Client: The target is the serine/threonine-protein kinase RsbW from Actinomycetes: MAGERYRLTGFAMPEGLDELHDLLERAAAEDDTVDPTDLMLFETAVIEIASNVVKHGEPAGGVRWRFDLGITDTDLEATLHDDGQEFEGEVDRAMPDLDAEGGRGLALASSMLDELAYAREDDGNVWRMVKHRAERPEEG

The starting nanobody, numbered sequentially along its chain, is: QLQLVESGGGLVQAGGSMRLSCAASGSVEYYVVGWHRQAPGKQRELVAAMTRYRTLYDDSVKGRFTISRDNTKNTVYLQMNSLKVEDTAVYYCARNTPGRGSEYYWGQGTQVTVSS

Co-folded model of the target and the binder:
Amino acid sequence: MAGERYRLTGFAMPEGLDELHDLLERAAAEDDTVDPTDLMLFETAVIEIASNVVKHGEPAGGVRWRFDLGITDTDLEATLHDDGQEFEGEVDRAMPDLDAEGGRGLALASSMLDELAYAREDDGNVWRMVKHRAERPEEG
Amino acid sequence: QLQLVESGGGLVQAGGSMRLSCAASGSVEYYVVGWHRQAPGKQRELVAAMTRYRTLYDDSVKGRFTISRDNTKNTVYLQMNSLKVEDTAVYYCARNTPGRGSEYYWGQGTQVTVSS
């Protein structure tokens, strides 16, 4: 089912995180059917992934990114593309140790998402993030 | 396992103010934290929640209650002003768990009783 789509392009820099936050807030304000708790979890995870790209992306200050947000009846979805260096860590399991250096953001993001996937493509890194929306069927 | 300990509850007159605190044994900065309440015979309901990026209030408390936190002390607060008898409940602190399918750690609760 077609849903609402939003896009942000820019640089993986602290200012870019502010722009991403603003995009997520705009999307939430425009779609009042999204459960606020789902959005808070999703937003936190997306920003943690994006922050990891800002902190560890190479070349520093030169990484470009594109964020695509999708809101469907059942899911909050995001894809983050960046042209920085390849990520060489584990992404497909939740990490219970939140004190681990360099891995804290990924562990938090994984704990807040239903799906988190990473792929290296010809033109850079691709991060896919999905949060299944809470069911609020009976109150309509 | 994360421990959450609420304090600051008690008896207060309607129109009064009260501040709840929730001491966490671990980080609260990067998580969803919040306050829920359960009145006698009712289901537990969200009162306020926050992340680094957003704050949310139930409509019944908006403008009267303020959630905040001190990340260096791993403590979450709920400032409650203009209290009403219907605010009487056990108040629970919550933080999401680190795991797929996100659940919450809960505190033991602190009783807030508002007398007319």

Consultant: Every structure and binding outcome here is a computational prediction, and none comes from an assay.

Client: Does T51Y, in the binder's CDR2, sacrifice binding strength?

Consultant: Yes, predicted strength drops, so the starting design remains the current lead. Neither version settles into a reliable pose, which leaves no contacts to explain the drop.

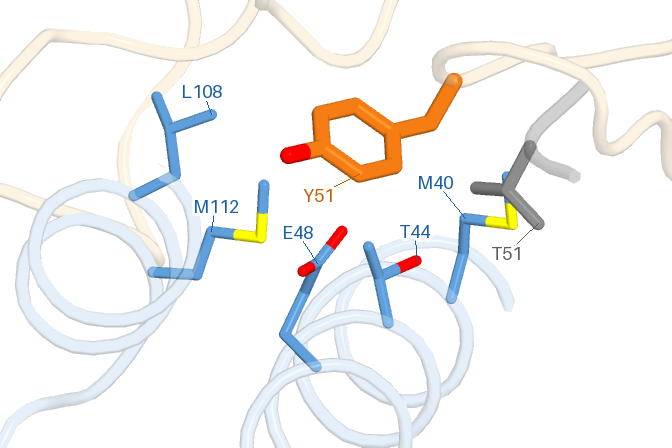
T51Y near target Met40, Thr44 and Leu108, with the old side chain in gray, the new one in orange and target residues in blue. These views use one predicted model apiece and draw its polar contacts as dashes; the text follows the consensus of the predictions, so the two can differ.

Client: Does the T51F variant enhance binding to the target?

Consultant: No, it reduces predicted binding, and the pose is again uncertain. Phenylalanine is tyrosine without the hydroxyl, so the shared difficulty may be a large ring replacing the binder's small threonine.

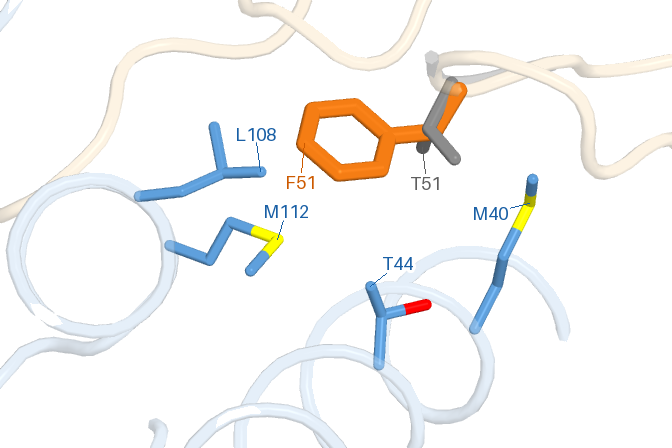
T51F, with the old binder laid onto the new pose, near target Met40, Thr44, Leu108 and Met112.

Client: Does N96Q, in CDR3, retain, exceed or fall short of the current lead's binding?

Consultant: It retains about the same predicted binding. The binder can now be placed, with its longer Gln96 against target Leu41 and Met112, but those contacts bring no clear advantage. Asn96 stays.

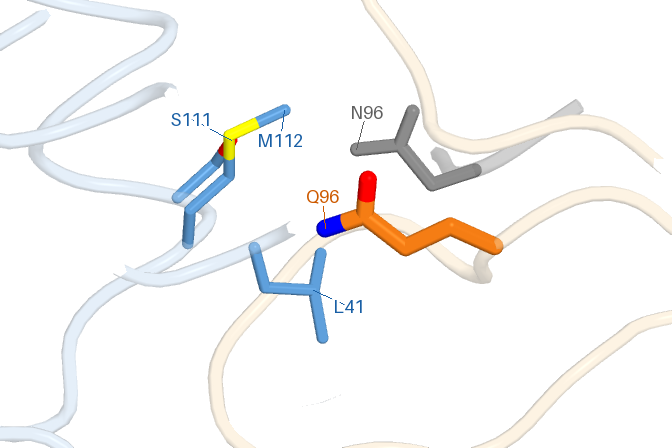
N96Q beside target Leu41, Ser111 and Met112.

Client: Any binding benefit from pairing T51H in CDR2 with P98Q in CDR3?

Consultant: None, the pair is a predicted liability. There is no trustworthy pose to interpret. Histidine puts another ring at binder position 51, but losing Pro98 could also be responsible.

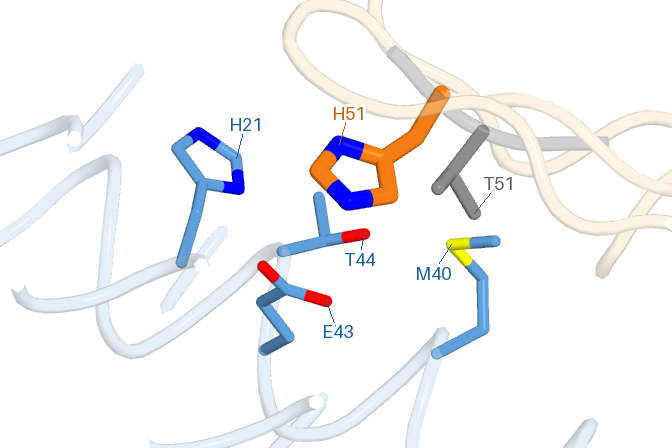
T51H among target His21, Met40, Glu43 and Thr44.

Client: Does L56Y, in CDR2, cost binding strength?

Consultant: No, predicted strength improves greatly, and this variant becomes the current lead. The previously uncertain pose is now well defined, with binder Tyr56 resting on target Pro36 and Met40. A broad aromatic ring probably covers this nonpolar patch of helix better than leucine can.

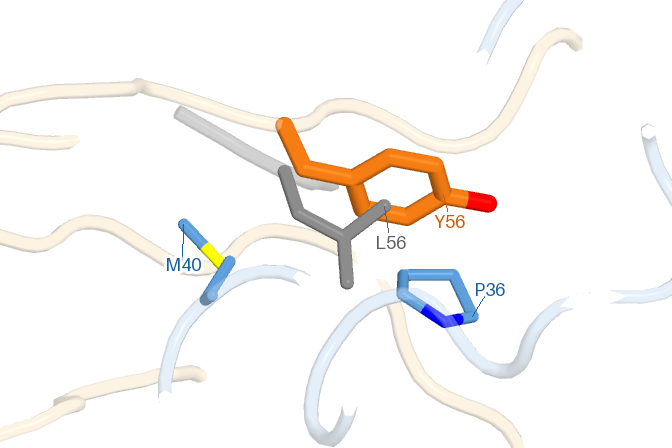
L56Y beside target Pro36 and Met40.

Client: Does combining A49I in CDR2 with G101Y in CDR3 enhance binding?

Consultant: No, it sharply reduces predicted binding. In the current lead, Ala49 sits against target Met40, while Gly101 grazes target Leu41, Asp114 and Lys131. With both enlarged, the binder has no dependable placement. Crowding is plausible, though neither substitution can be singled out.

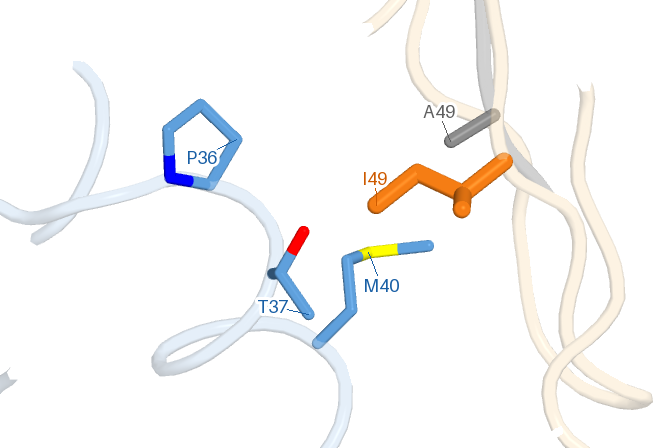
A49I near target Pro36, Thr37 and Met40.

Client: How does S102T, in CDR3, compare with the current lead?

Consultant: It roughly matches it in predicted binding. Binder Ser102 hydrogen-bonds to target Asp38, whereas threonine, with its extra methyl, leans on target Leu41. Binder Arg54 also picks up target Leu39. The exchange of polar contact for packing appears even, and Ser102 stays.

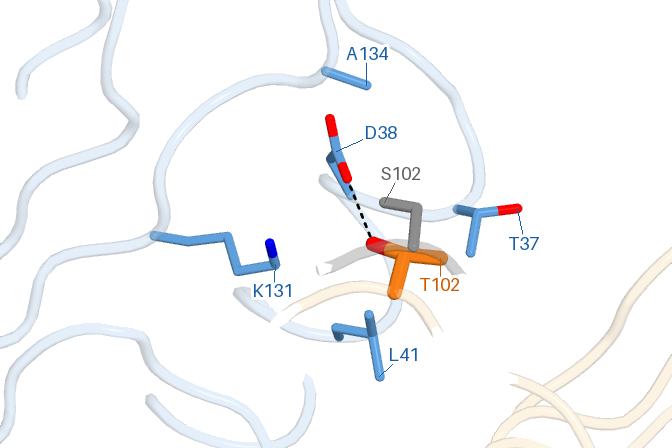
S102T with target Asp38, Leu41 and Lys131.

Client: Any binding benefit from R54Y, in CDR2?

Consultant: None, it is a predicted liability. Binder Arg54 lies against target Glu25, Met40 and Glu43, forming a salt bridge with Glu43. Tyrosine touches target Glu43 and Ile47 but has no charge to pair with. Other contacts shift too: binder Thr51 gains a hydrogen bond to target Thr44, while binder Val32 and Asn96 lose their packing on target Met40 and Leu41, respectively.

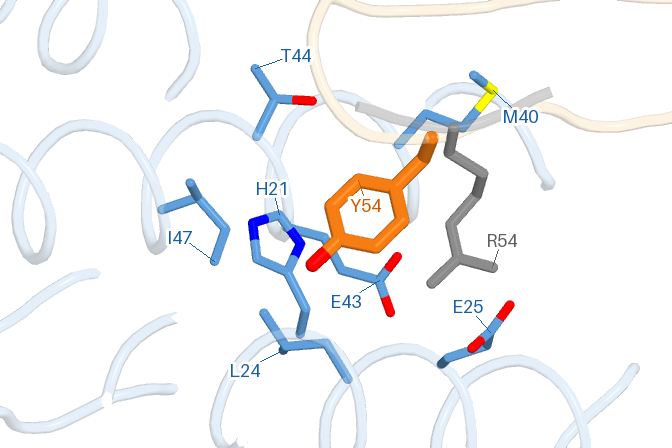
R54Y among target Glu25, Met40, Glu43 and Ile47.

Client: Does R100L, in CDR3, sacrifice binding strength?

Consultant: Yes, modelled strength falls. Binder Arg100 donates a hydrogen bond to the backbone of target Asp114. Leucine's side chain cannot do that and only brushes target Ser111, so the likely cost is a polar contact lost with little in return.

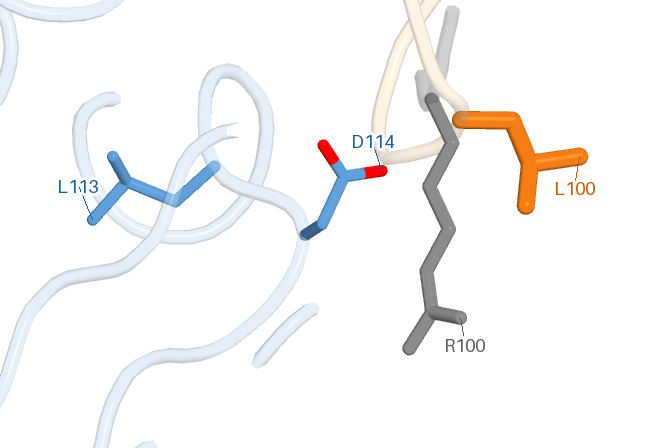
R100L near target Leu113 and Asp114.

Client: Does the R54W variant enhance binding?

Consultant: No, predicted binding is much weaker. The binder no longer has a reliable pose, so tryptophan's contacts are unknown. Like tyrosine, it removes the positive charge facing target Glu43, which may be their common problem.

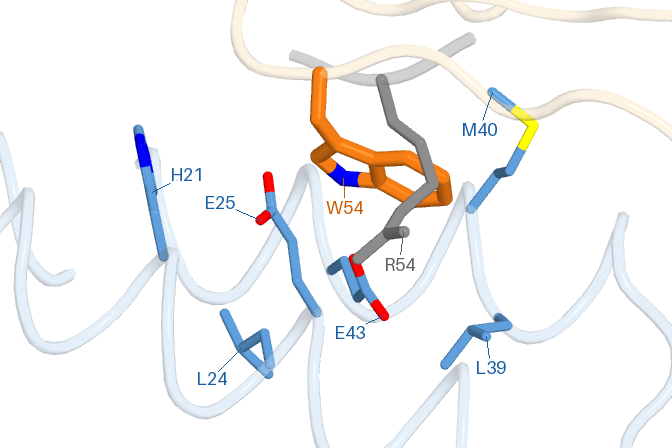
R54W near target Glu25, Leu39, Met40 and Glu43.

Client: Does G101P, in CDR3, retain, exceed or fall short of the current lead's binding?

Consultant: It exceeds it by a wide predicted margin and joins L56Y in the current lead. Where glycine only skimmed the surface, binder Pro101 presses against target Met112 and Lys131. Proline adds nonpolar surface and may stiffen the loop in a useful shape. That apparently outweighs losing the hydrogen bond from binder Ser102 to target Asp38 and the packing of binder Tyr104 on target Thr37.

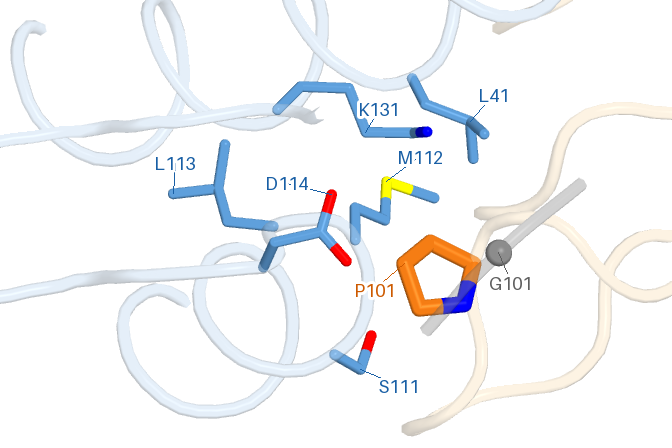
G101P among target Leu41, Met112, Asp114 and Lys131.

Client: Any binding benefit from R54H?

Consultant: None, it is a severe predicted liability. The current lead's Arg54 still pairs with target Glu43, while the histidine variant cannot be placed with confidence. Histidine is shorter and mostly neutral, which again suggests that this site needs reach and positive charge.

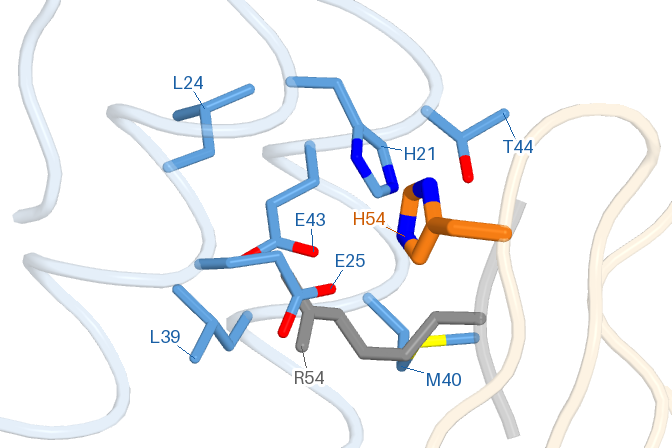
R54H near target His21, Glu25, Met40 and Glu43.

Client: Does R100K give up any binding strength?

Consultant: No, predicted strength is preserved. In the lead carrying Pro101, binder Arg100 only grazes target Ser111, and lysine does likewise. Both are long and positive, which may be why lysine is tolerated where leucine was not, although the surrounding loop differs between those comparisons. Arg100 stays.

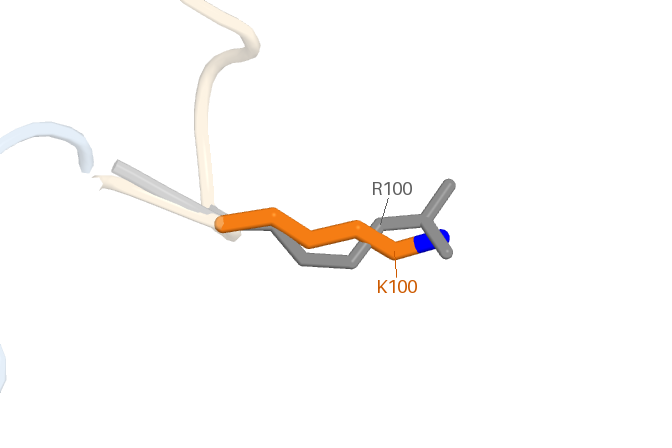
R100K, with no target residue close enough to be drawn.

Client: Does V32L in CDR1, together with Y104F in CDR3, enhance binding?

Consultant: Yes, it enhances predicted binding, and both enter the current lead. Binder Leu32 keeps valine's contacts with target Met40 and Leu41 and also reaches Thr37. Binder Phe104 settles on that same threonine, where tyrosine only brushed target Thr37 and Leu41. Elsewhere, binder Tyr53 gains packing on target Glu48, and binder Tyr30 loses a hydrogen bond to target Arg104. A snugger fit around target Thr37 may explain the gain, but the credit belongs to the pair.

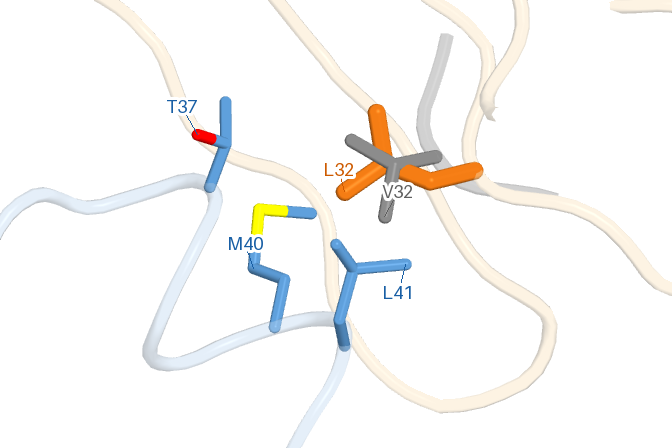
V32L beside target Thr37, Met40 and Leu41.

Client: Where does S27I in CDR1, combined with Y53S in CDR2, stand against the current lead?

Consultant: It falls short in predicted binding. Binder Tyr53 lies across target Thr44, Ile47 and Glu48 and hydrogen-bonds to Glu48, whereas serine scarcely reaches target His21 and Thr44. Binder position 27 goes from no steady contact to a glancing one with target Asp99. Losing the tyrosine is the likelier cause, though no variant isolates it.

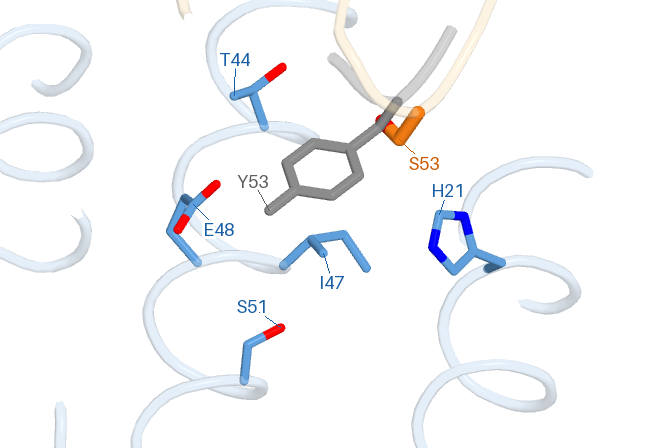
Y53S with target His21, Thr44, Ile47 and Glu48.

Client: Any binding benefit from Y30F in CDR1 plus R52Q in CDR2?

Consultant: No predicted benefit, and no harm. Binder Phe30 keeps tyrosine's contact with target Leu108 and adds target Arg104. At binder position 52, a salt bridge to target Glu48 becomes a hydrogen bond, and binder Tyr53 gains contact with target His21. These changes may offset each other, and neither substitution is kept.

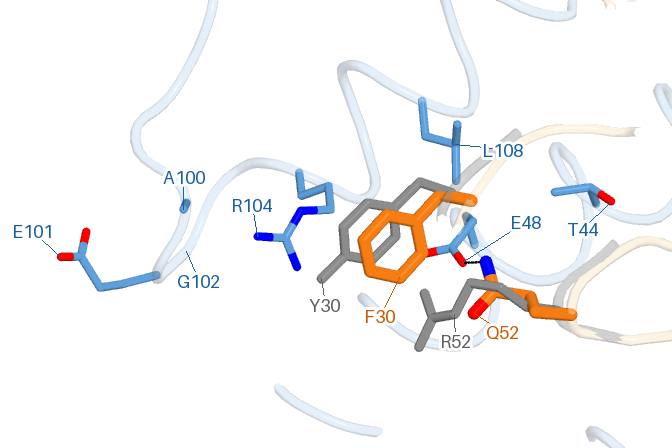
Y30F and R52Q near target Glu48, Arg104 and Leu108.

Client: Does S102N sacrifice binding strength?

Consultant: No, computed strength holds about level. Binder Ser102 now hydrogen-bonds to target Lys131, and asparagine keeps that bond while also touching target Ala134. The extra contact seems to add little, so serine stays.

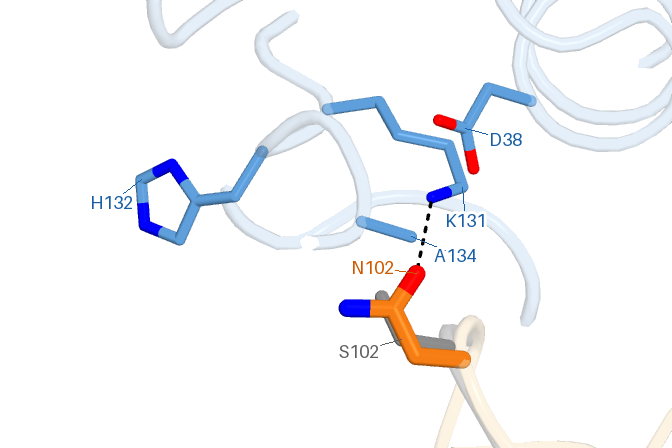
S102N near target Asp38, Lys131, His132 and Ala134.

Client: Which design ranks best overall?

Consultant: The one carrying V32L, L56Y, G101P and Y104F. It has a confidently modelled interface and is predicted to bind far better than the start. Its sequence is: QLQLVESGGGLVQAGGSMRLSCAASGSVEYYLVGWHRQAPGKQRELVAAMTRYRTYYDDSVKGRFTISRDNTKNTVYLQMNSLKVEDTAVYYCARNTPGRPSEFYWGQGTQVTVSS

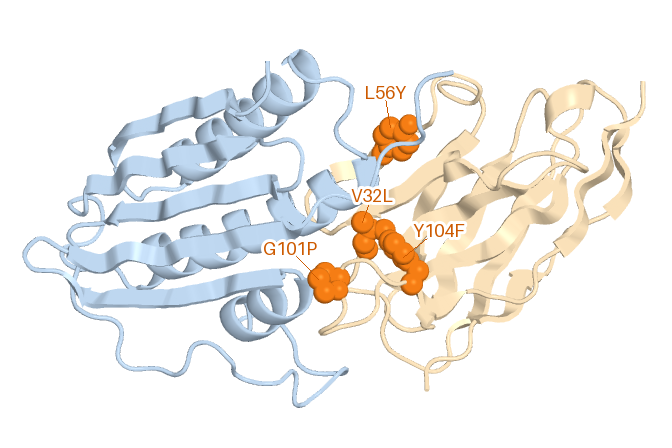
The final complex, with the target in pale blue, the binder in pale orange and side chains that differ from the start as orange spheres.

Client: What does this target want from a binder?

Consultant: The predictions favor nonpolar coverage of the target helix bearing Pro36, Thr37, Met40 and Leu41. On the binder, that means an aromatic Tyr56 and the Leu32 and Phe104 pair, with supporting contacts from Leu46, Ala49, Thr51 and Asn96. They also favor a compact, rigid Pro101 against target Met112 and Lys131.

Further along the helix, target Glu43 appears to need the long, positive side chain of binder Arg54. Binder Tyr53 supplies a ring over target Thr44 and Ile47 and a hydrogen bond to Glu48. The charge of binder Arg52 seems less essential, at least alongside Y30F, and binder positions 96, 100 and 102 accept similar polar side chains.

The predictions argue against aromatic rings at binder positions 51 and 54, leucine at 100, and the combinations of A49I with G101Y and S27I with Y53S. They favor closer packing on the nonpolar patches, with the salt bridge to target Glu43 left intact.